The surface covered by this antibody Fv combined a small nonpolar patch of leucine, proline and isoleucine with a lysine, an arginine and several glutamates. It belonged to a Macrococcus protein containing an RNA polymerase alpha subunit C-terminal domain.

Target sequence: MKLEHVSNTLLKQVNKMELPKISKPALRALGSINVKTLEDVTKYSEAELLALHGFGPKAIRILKEVMEEQGLKFKEE

Starting Fv: VH: QVQLQQPGAELVKPGASVKLSCKASGYTFTSKRIHWVKQRPGHGLEWIGEIDIDSGIPNYNEKIQKKATLTADKSSSTAFMQLSSLTSEDSAVYYCARIEYYTGDSVWGAGTTVTVSS VL: DILLTQSPAILSVSPGERVSFSCRASQSIDKELHWYQQRTNGSPRLLIKYATESVSGIPSRFSGSGSGTDFTLSINSVESEDIANYYCQQLDDFPLTFGSGTKLEIK

Computed backbone of the complex, before any changes:
């Protein structure tokens, strides 16, 4: 199936599942646990992410905001 | 309204350990993360770390010598900080605080004054 | 570590004067900065969050401005109860850090 058959709604959903712009150290921290999309973030709690080396309070604040906009939640702590 | 209760003072001997408590209470408890801050006269405020009460997962200030161990008891909504191998440099006021990363709101305990004296 | 430099160490003003507190960050922290008041023998009290946002229960004479590296806390008409130390705190990255403080004195 070619990409051009994907609806505009599905393409918006795929784009909204991208990680927001956060610092390079925070991106590396998420990469170390194979988190590459907002959906992957839902596998982890805030506390688990904040314990990662390089992942900071600004990054979690940005993630919380974007997660809320997409109706996604962190894993329950 | 969230409140953080800390004992007022602890007098301890050099080389000993002390366990400080911070009991959270209130009508709304949206963040269960408790921060610990040390204040020595003439040295300002130093962030020690934080702990999530529900998971018990701590996050420490990696830039200072580890002196503290953070734990939590979910059932009593209480965070603890154990300070080990105490010296006179550990004499300080130790605050617990809730500092919310999304809203920016914070609530602070009254602080526990630790005096290390022979 | 993100260093926060507060200047001056002591501000001496008369009642009713406008006063401003400076906090400079060693790198850009966008708006990730809080201001606290600490009276003698008291706990830190949040005055301003995220550089400019008001806090419920704080008198309107307190305001914050700035972003990036330069931040200002202002009291537009100082009152005697404002005698305290004032600290900035950054929440951009770990470890969380505080400025060394500015003491406000009333002449």

All structures and binding outcomes described here were computed by prediction, not measured. Residues are numbered sequentially along each chain, without an antibody numbering scheme.

At the start, heavy-chain Tyr101 and light-chain Phe94 shared the patch around target Leu50 and Pro57. Light-chain Asp30, Glu32 and Asp92 faced target Lys58 and Arg61, while heavy-chain Arg33 paired with target Glu46. Each variant was made from the best design so far, called the parent.

## Variant 1

Heavy-chain Phe29Ser/Asp54Asn with light-chain Phe94Asp ranked worse than the parent. Light-chain position 94 gave up its packing against target Leu50, Gly56 and Pro57 for a salt bridge to Arg61, and the Fv docked differently. Heavy-chain position 54 left target Glu77 and only grazed Glu68, while position 29 had no steady contact in either form. Lost nonpolar packing was a plausible cause, although no substitution was isolated.

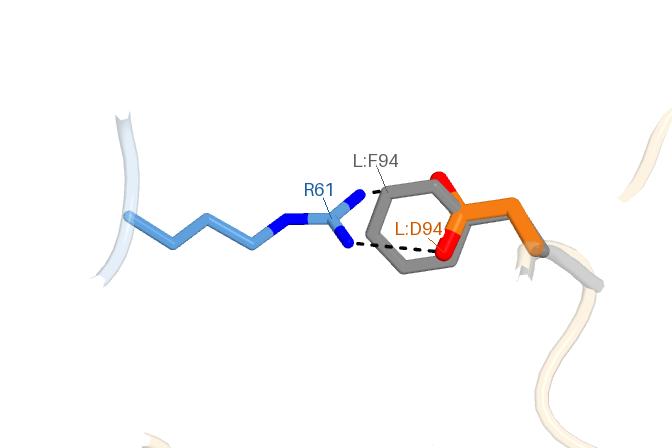
Light-chain Phe94Asp near target Arg61, with the parent overlaid on the new pose (old side chain gray, new orange, target blue). Throughout, dashed lines are the polar contacts of just the one model drawn; a bond that most other predictions lack is treated as absent in the text.

## Variant 2

Heavy-chain Arg33Tyr was expected to be a much weaker binder. The CDR-H1 arginine had formed a salt bridge with target Glu46 and rested against Leu50. Tyrosine could offer packing but no positive charge, which may explain why no reliable binding pose emerged.

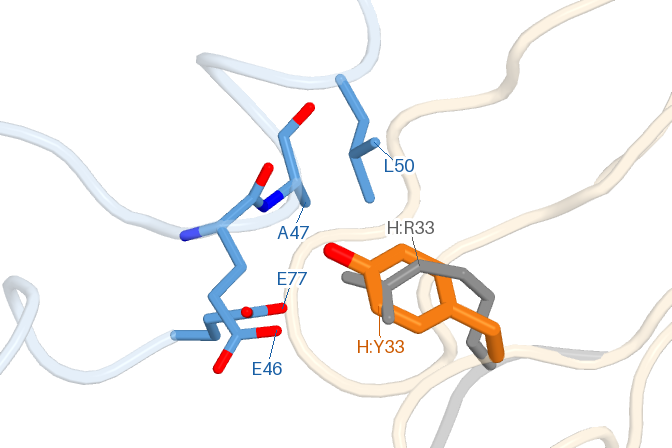
Heavy-chain Arg33Tyr overlaid on the parent's pose, with target Glu46, Ala47, Leu50 and Glu77.

## Variant 3

Light-chain Asp30Tyr ranked far worse. A bulky neutral ring replaced the CDR-L1 carboxylate that had paired with target Lys58, and the Fv's placement became uncertain. Either lost charge or added size could have been responsible.

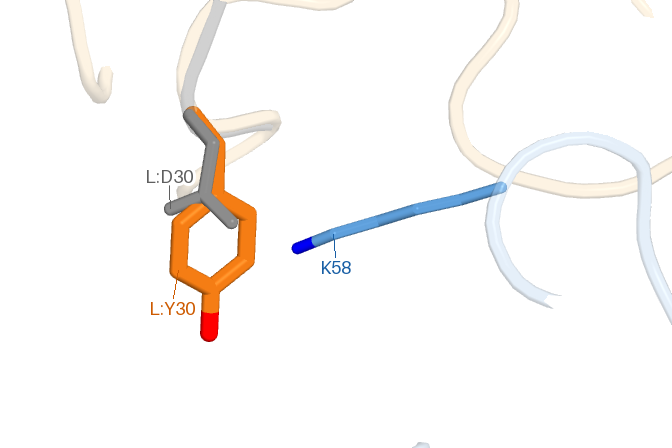
Light-chain Asp30Tyr overlaid on the parent's pose, beside target Lys58.

## Variant 4

Light-chain Phe94Ser was expected to hurt binding. The CDR-L3 ring had covered target Leu50, Gly56 and Pro57, a surface that a small polar serine would probably leave exposed. The variant's own contacts could not be assigned reliably.

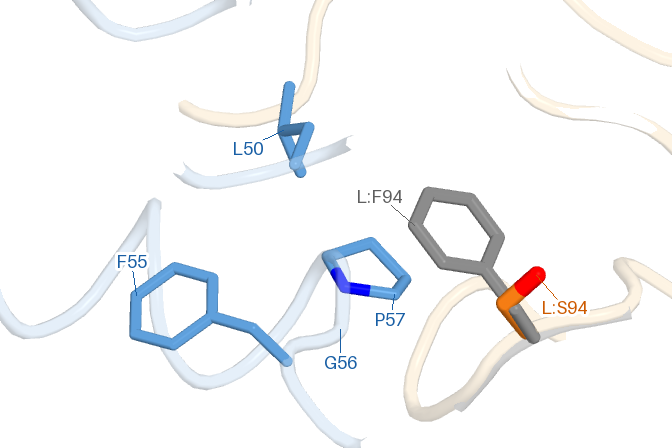
Light-chain Phe94Ser overlaid on the parent's pose, with target Leu50, Phe55, Gly56 and Pro57.

## Variant 5

Combining heavy-chain Asp54His/Ile57Asn with light-chain Tyr50Glu gave a far worse ranking. In the parent, heavy-chain Asp54 had lain against target Glu77, heavy-chain Ile57 against target Ala47 and Glu48, and light-chain Tyr50 against target Arg61. Making two packing residues more polar may have been costly, but the pose was uncertain and the effects inseparable.

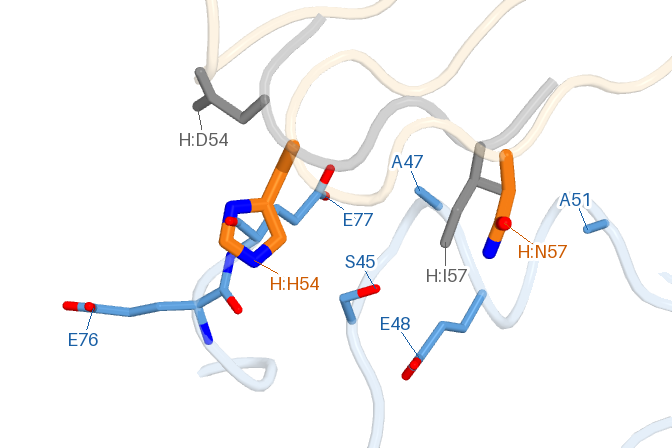
Heavy-chain Asp54His/Ile57Asn overlaid on the parent's pose, near target Ala47, Glu48 and Glu77.

## Variant 6

With light-chain Phe94Pro, the Fv was expected to be a weaker binder. Proline, though nonpolar, lacked the broad face that had covered target Leu50, Gly56 and Pro57, and it may also have constrained the loop. No dependable pose distinguished these explanations.

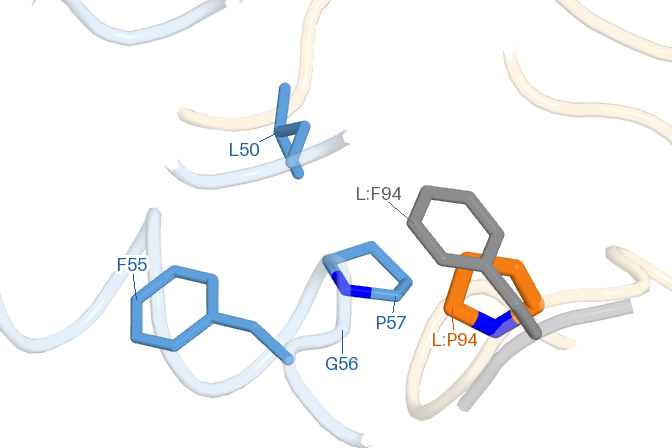
Light-chain Phe94Pro overlaid on the parent's pose, with target Leu50, Gly56 and Pro57.

## Variant 7

Light-chain Asp93Thr ranked better and became the parent. Aspartate had only brushed target Gly56 and Pro57, and threonine only brushed Pro57, so the contacts did not explain the gain. A neutral side chain may have been easier to accommodate beside the nonpolar patch.

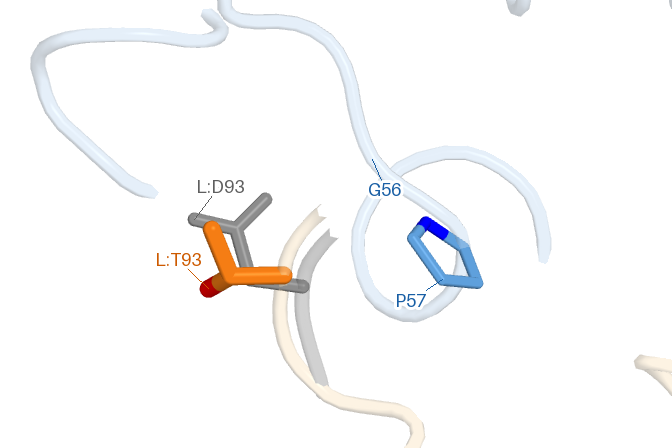
Light-chain Asp93Thr beside target Gly56 and Pro57.

## Variant 8

Light-chain Asp30Trp was expected to hurt greatly. Aspartate had both packed against target Lys58 and formed a salt bridge with it, whereas the variant found no convincing pose. An aromatic ring can interact with lysine, but here it seemed a poor substitute for an ion pair.

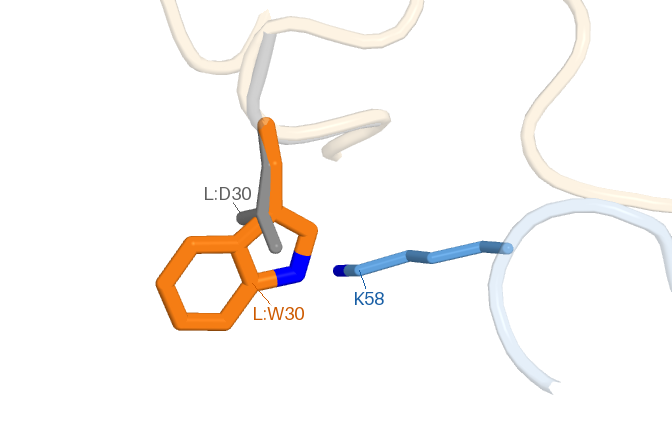
Light-chain Asp30Trp overlaid on the parent's pose, beside target Lys58.

## Variant 9

Light-chain Asp30Gln ranked worse. Glutamine still reached target Lys58, but a hydrogen bond took the place of the salt bridge. The result suggested that polarity only partly compensated for the missing charge.

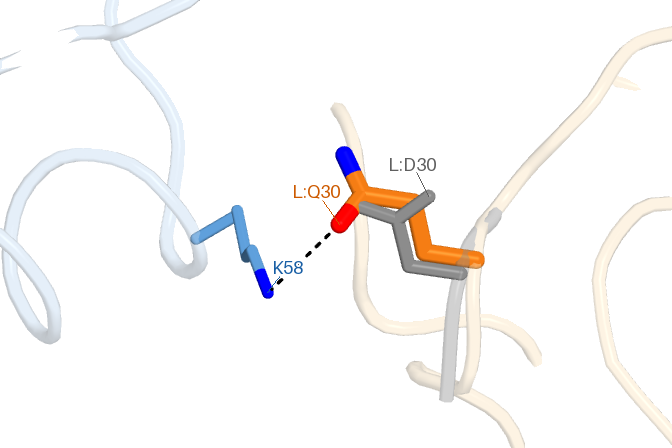
Light-chain Asp30Gln beside target Lys58.

## Variant 10

Heavy-chain Arg33Asn/Ile57Asp/Tyr101Leu was expected to give a much weaker binder. In this parent, Arg33 made only glancing contact with target Glu46, Ala47 and Leu50. Ile57 lay against target Ala47 and Glu48, and Tyr101 covered target Leu50, Pro57 and Ile60. A new acid near Glu48 and reduced cover of the patch were both possible liabilities, but the docking was unresolved and no single cause could be assigned.

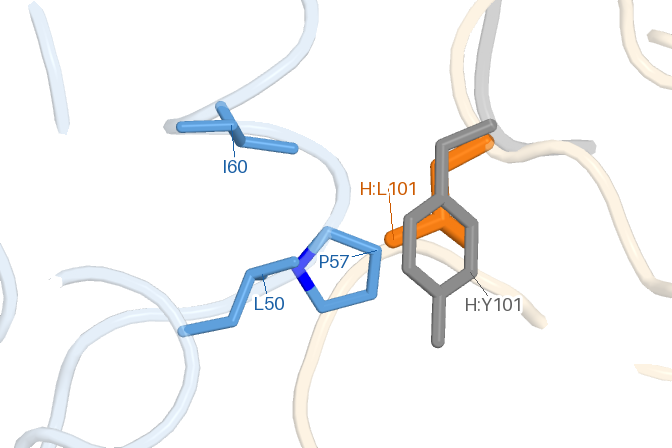
Heavy-chain Tyr101Leu overlaid on the parent's pose, with target Leu50, Pro57 and Ile60.

## Variant 11

Light-chain Tyr50Asp/Asp92Met/Phe94Tyr ranked far worse. The substitutions removed a ring lying against target Arg61, eliminated a salt bridge to Lys58, and added a hydroxyl to the ring covering Leu50, Gly56 and Pro57. Any of these could have contributed, and the Fv could not be placed with confidence.

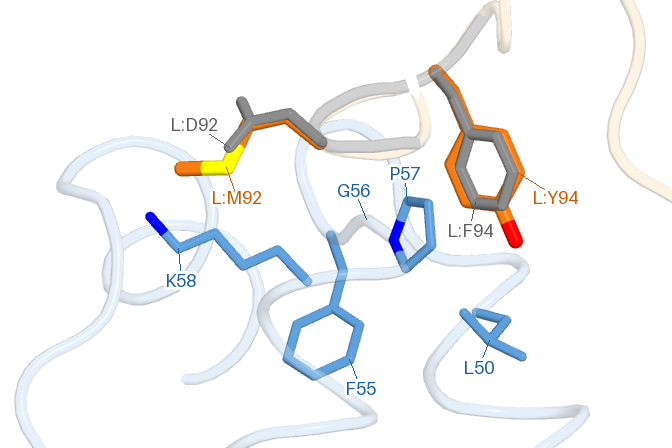
Light-chain Asp92Met/Phe94Tyr overlaid on the parent's pose, near target Leu50, Pro57 and Lys58.

## Variant 12

Light-chain Phe94Leu left the ranking about the same, and the parent was retained. Leucine kept contact with target Pro57 but lost Leu50 and Gly56. Elsewhere, heavy-chain Arg33 regained its salt bridge to target Glu46, and light-chain Asp92 formed a backbone-to-backbone hydrogen bond with target Lys58. These gains may have offset the reduced packing.

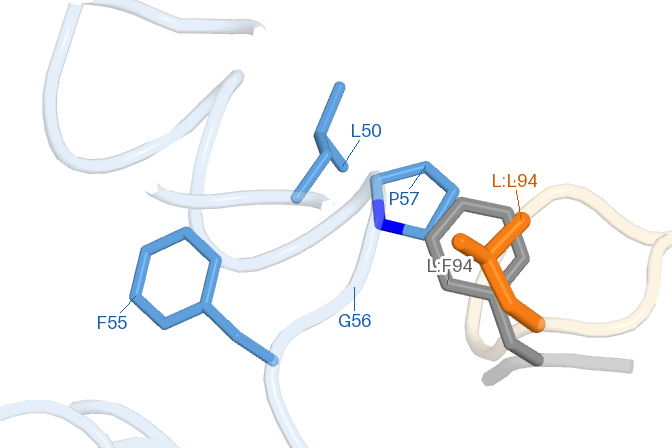
Light-chain Phe94Leu with target Leu50, Phe55, Gly56 and Pro57.

## Variant 13

For light-chain Asp30Asn, much weaker binding was expected. Asparagine preserved the size of the aspartate paired with target Lys58, yet no trustworthy pose remained. Since all four neutral replacements ranked worse, charge was the likeliest requirement at this position.

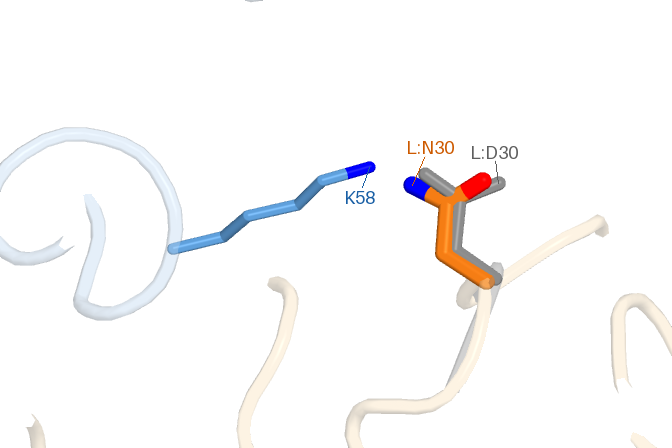
Light-chain Asp30Asn overlaid on the parent's pose, beside target Lys58.

## Variant 14

Heavy-chain Ser55His ranked far worse. Serine had rested against target Glu77; histidine instead met Ser45 and Ala47 and hydrogen-bonded to Glu76. Heavy-chain Arg33 gained a salt bridge to target Glu46, heavy-chain Tyr102 gained a hydrogen bond to target Glu68, and heavy-chain Asp52 no longer lay near the like charge of target Glu77. These apparently favorable changes did not explain the outcome.

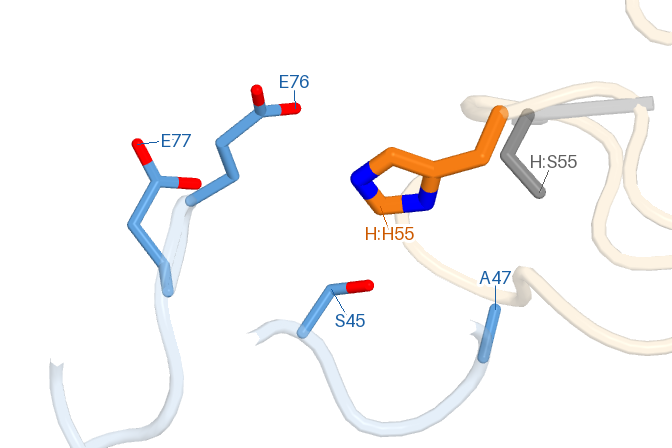
Heavy-chain Ser55His with target Ser45, Ala47, Glu76 and Glu77.

## Variant 15

Heavy-chain Asp54Asn was expected to help, and it was carried forward. Aspartate had pressed against target Glu77, whereas asparagine only skimmed it, so relief of charge repulsion was a reasonable explanation. Heavy-chain Ser55 also lost its packing against that glutamate, and the backbones of light-chain Asp92 and target Lys58 gained a hydrogen bond. In variant 1, the accompanying substitutions had probably masked this benefit.

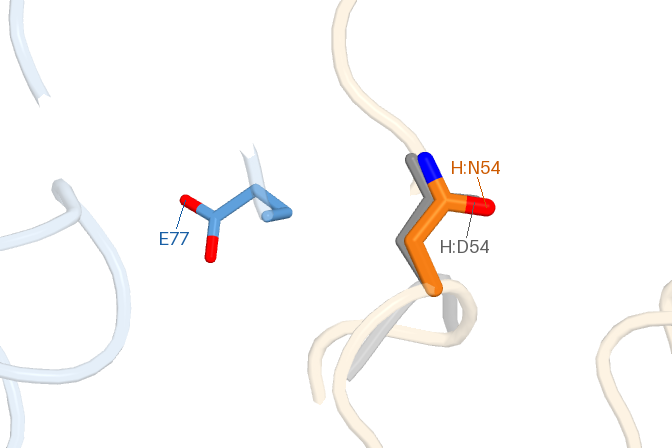
Heavy-chain Asp54Asn beside target Glu77.

## Variant 16

Heavy-chain Phe29Ser/Glu100Asp with light-chain Glu32Asp ranked better, and all three substitutions entered the parent. Light-chain Glu32 had packed against target Lys58 and paired with Arg61; the shorter aspartate formed salt bridges with both. Heavy-chain Tyr101 and light-chain Leu91 gained backbone hydrogen bonds to target Arg61, and heavy-chain Tyr102 settled against target Ile60.

The double ion pair offered the most direct explanation, since neither substituted heavy-chain position contacted the target steadily before or after. Indirect effects of those two on loop shape could not be excluded.

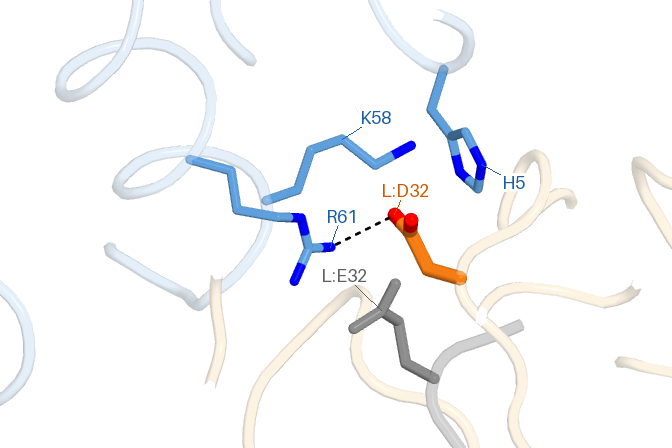
Light-chain Glu32Asp with target His5, Lys58 and Arg61.

## Variant 17

Heavy-chain Pro58Ser/Tyr101Arg with light-chain Thr93Val was expected to hurt substantially. Heavy-chain Tyr101 had covered target Leu50, Pro57 and Ile60 and made a backbone hydrogen bond to Arg61. Heavy-chain Pro58 and light-chain Thr93 had merely grazed target Ala51 and Pro57, respectively. A positive charge over a nonpolar patch bordered by basic residues was a likely liability, though it was not tested alone and the pose was uncertain.

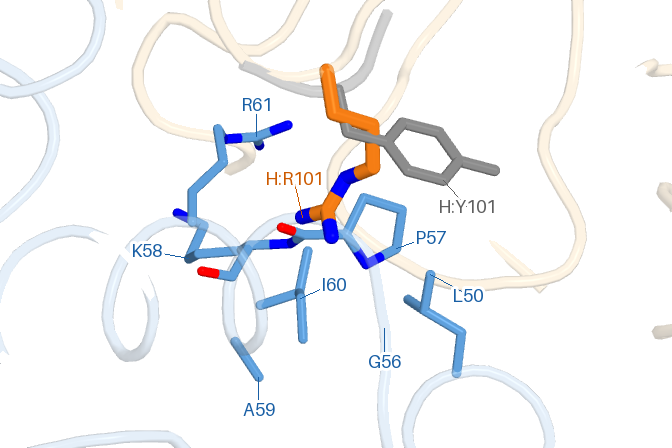
Heavy-chain Tyr101Arg overlaid on the parent's pose, near target Leu50, Pro57, Lys58, Ile60 and Arg61.

## The final design and the target's preferences

Variant 16 was the best design, ranking far better than the start with a confidently predicted interface. It carried heavy-chain Phe29Ser/Asp54Asn/Glu100Asp and light-chain Glu32Asp/Asp93Thr.

Final Fv: VH: QVQLQQPGAELVKPGASVKLSCKASGYTSTSKRIHWVKQRPGHGLEWIGEIDINSGIPNYNEKIQKKATLTADKSSSTAFMQLSSLTSEDSAVYYCARIDYYTGDSVWGAGTTVTVSS VL: DILLTQSPAILSVSPGERVSFSCRASQSIDKDLHWYQQRTNGSPRLLIKYATESVSGIPSRFSGSGSGTDFTLSINSVESEDIANYYCQQLDTFPLTFGSGTKLEIK

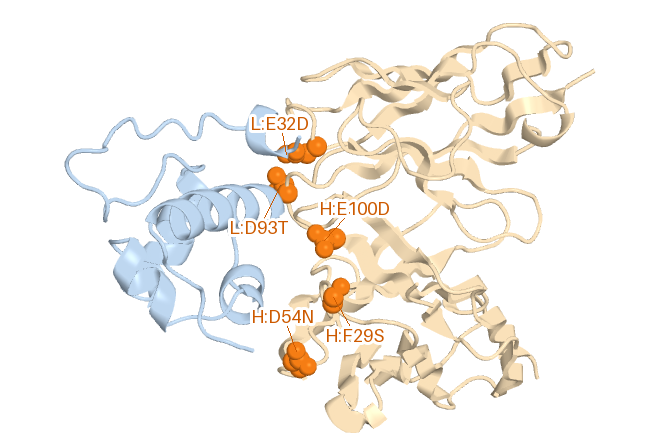
The final complex, with the target pale blue, the binder pale orange and side chains that differ from the start as orange spheres.

The predictions favored short acidic side chains around target Lys58 and Arg61, supplied by light-chain Asp30, Asp32 and Asp92, with the clearest evidence at position 30. Over the patch around target Leu50 and Pro57, they favored a sizeable nonpolar residue at light-chain position 94, either phenylalanine or leucine. Opposite target Glu46, they preferred arginine to tyrosine at heavy-chain position 33. Heavy-chain Ile57 and Tyr101 and light-chain Tyr50 supplied further packing but were changed only in combinations, and heavy-chain Tyr102 was never varied.

At the margins, neutral polar residues ranked above aspartate at heavy-chain position 54 and light-chain position 93. The changes the predictions most clearly disfavored were neutralizing light-chain Asp30, placing serine or proline at light-chain position 94, and introducing tyrosine at heavy-chain position 33 or histidine at heavy-chain position 55.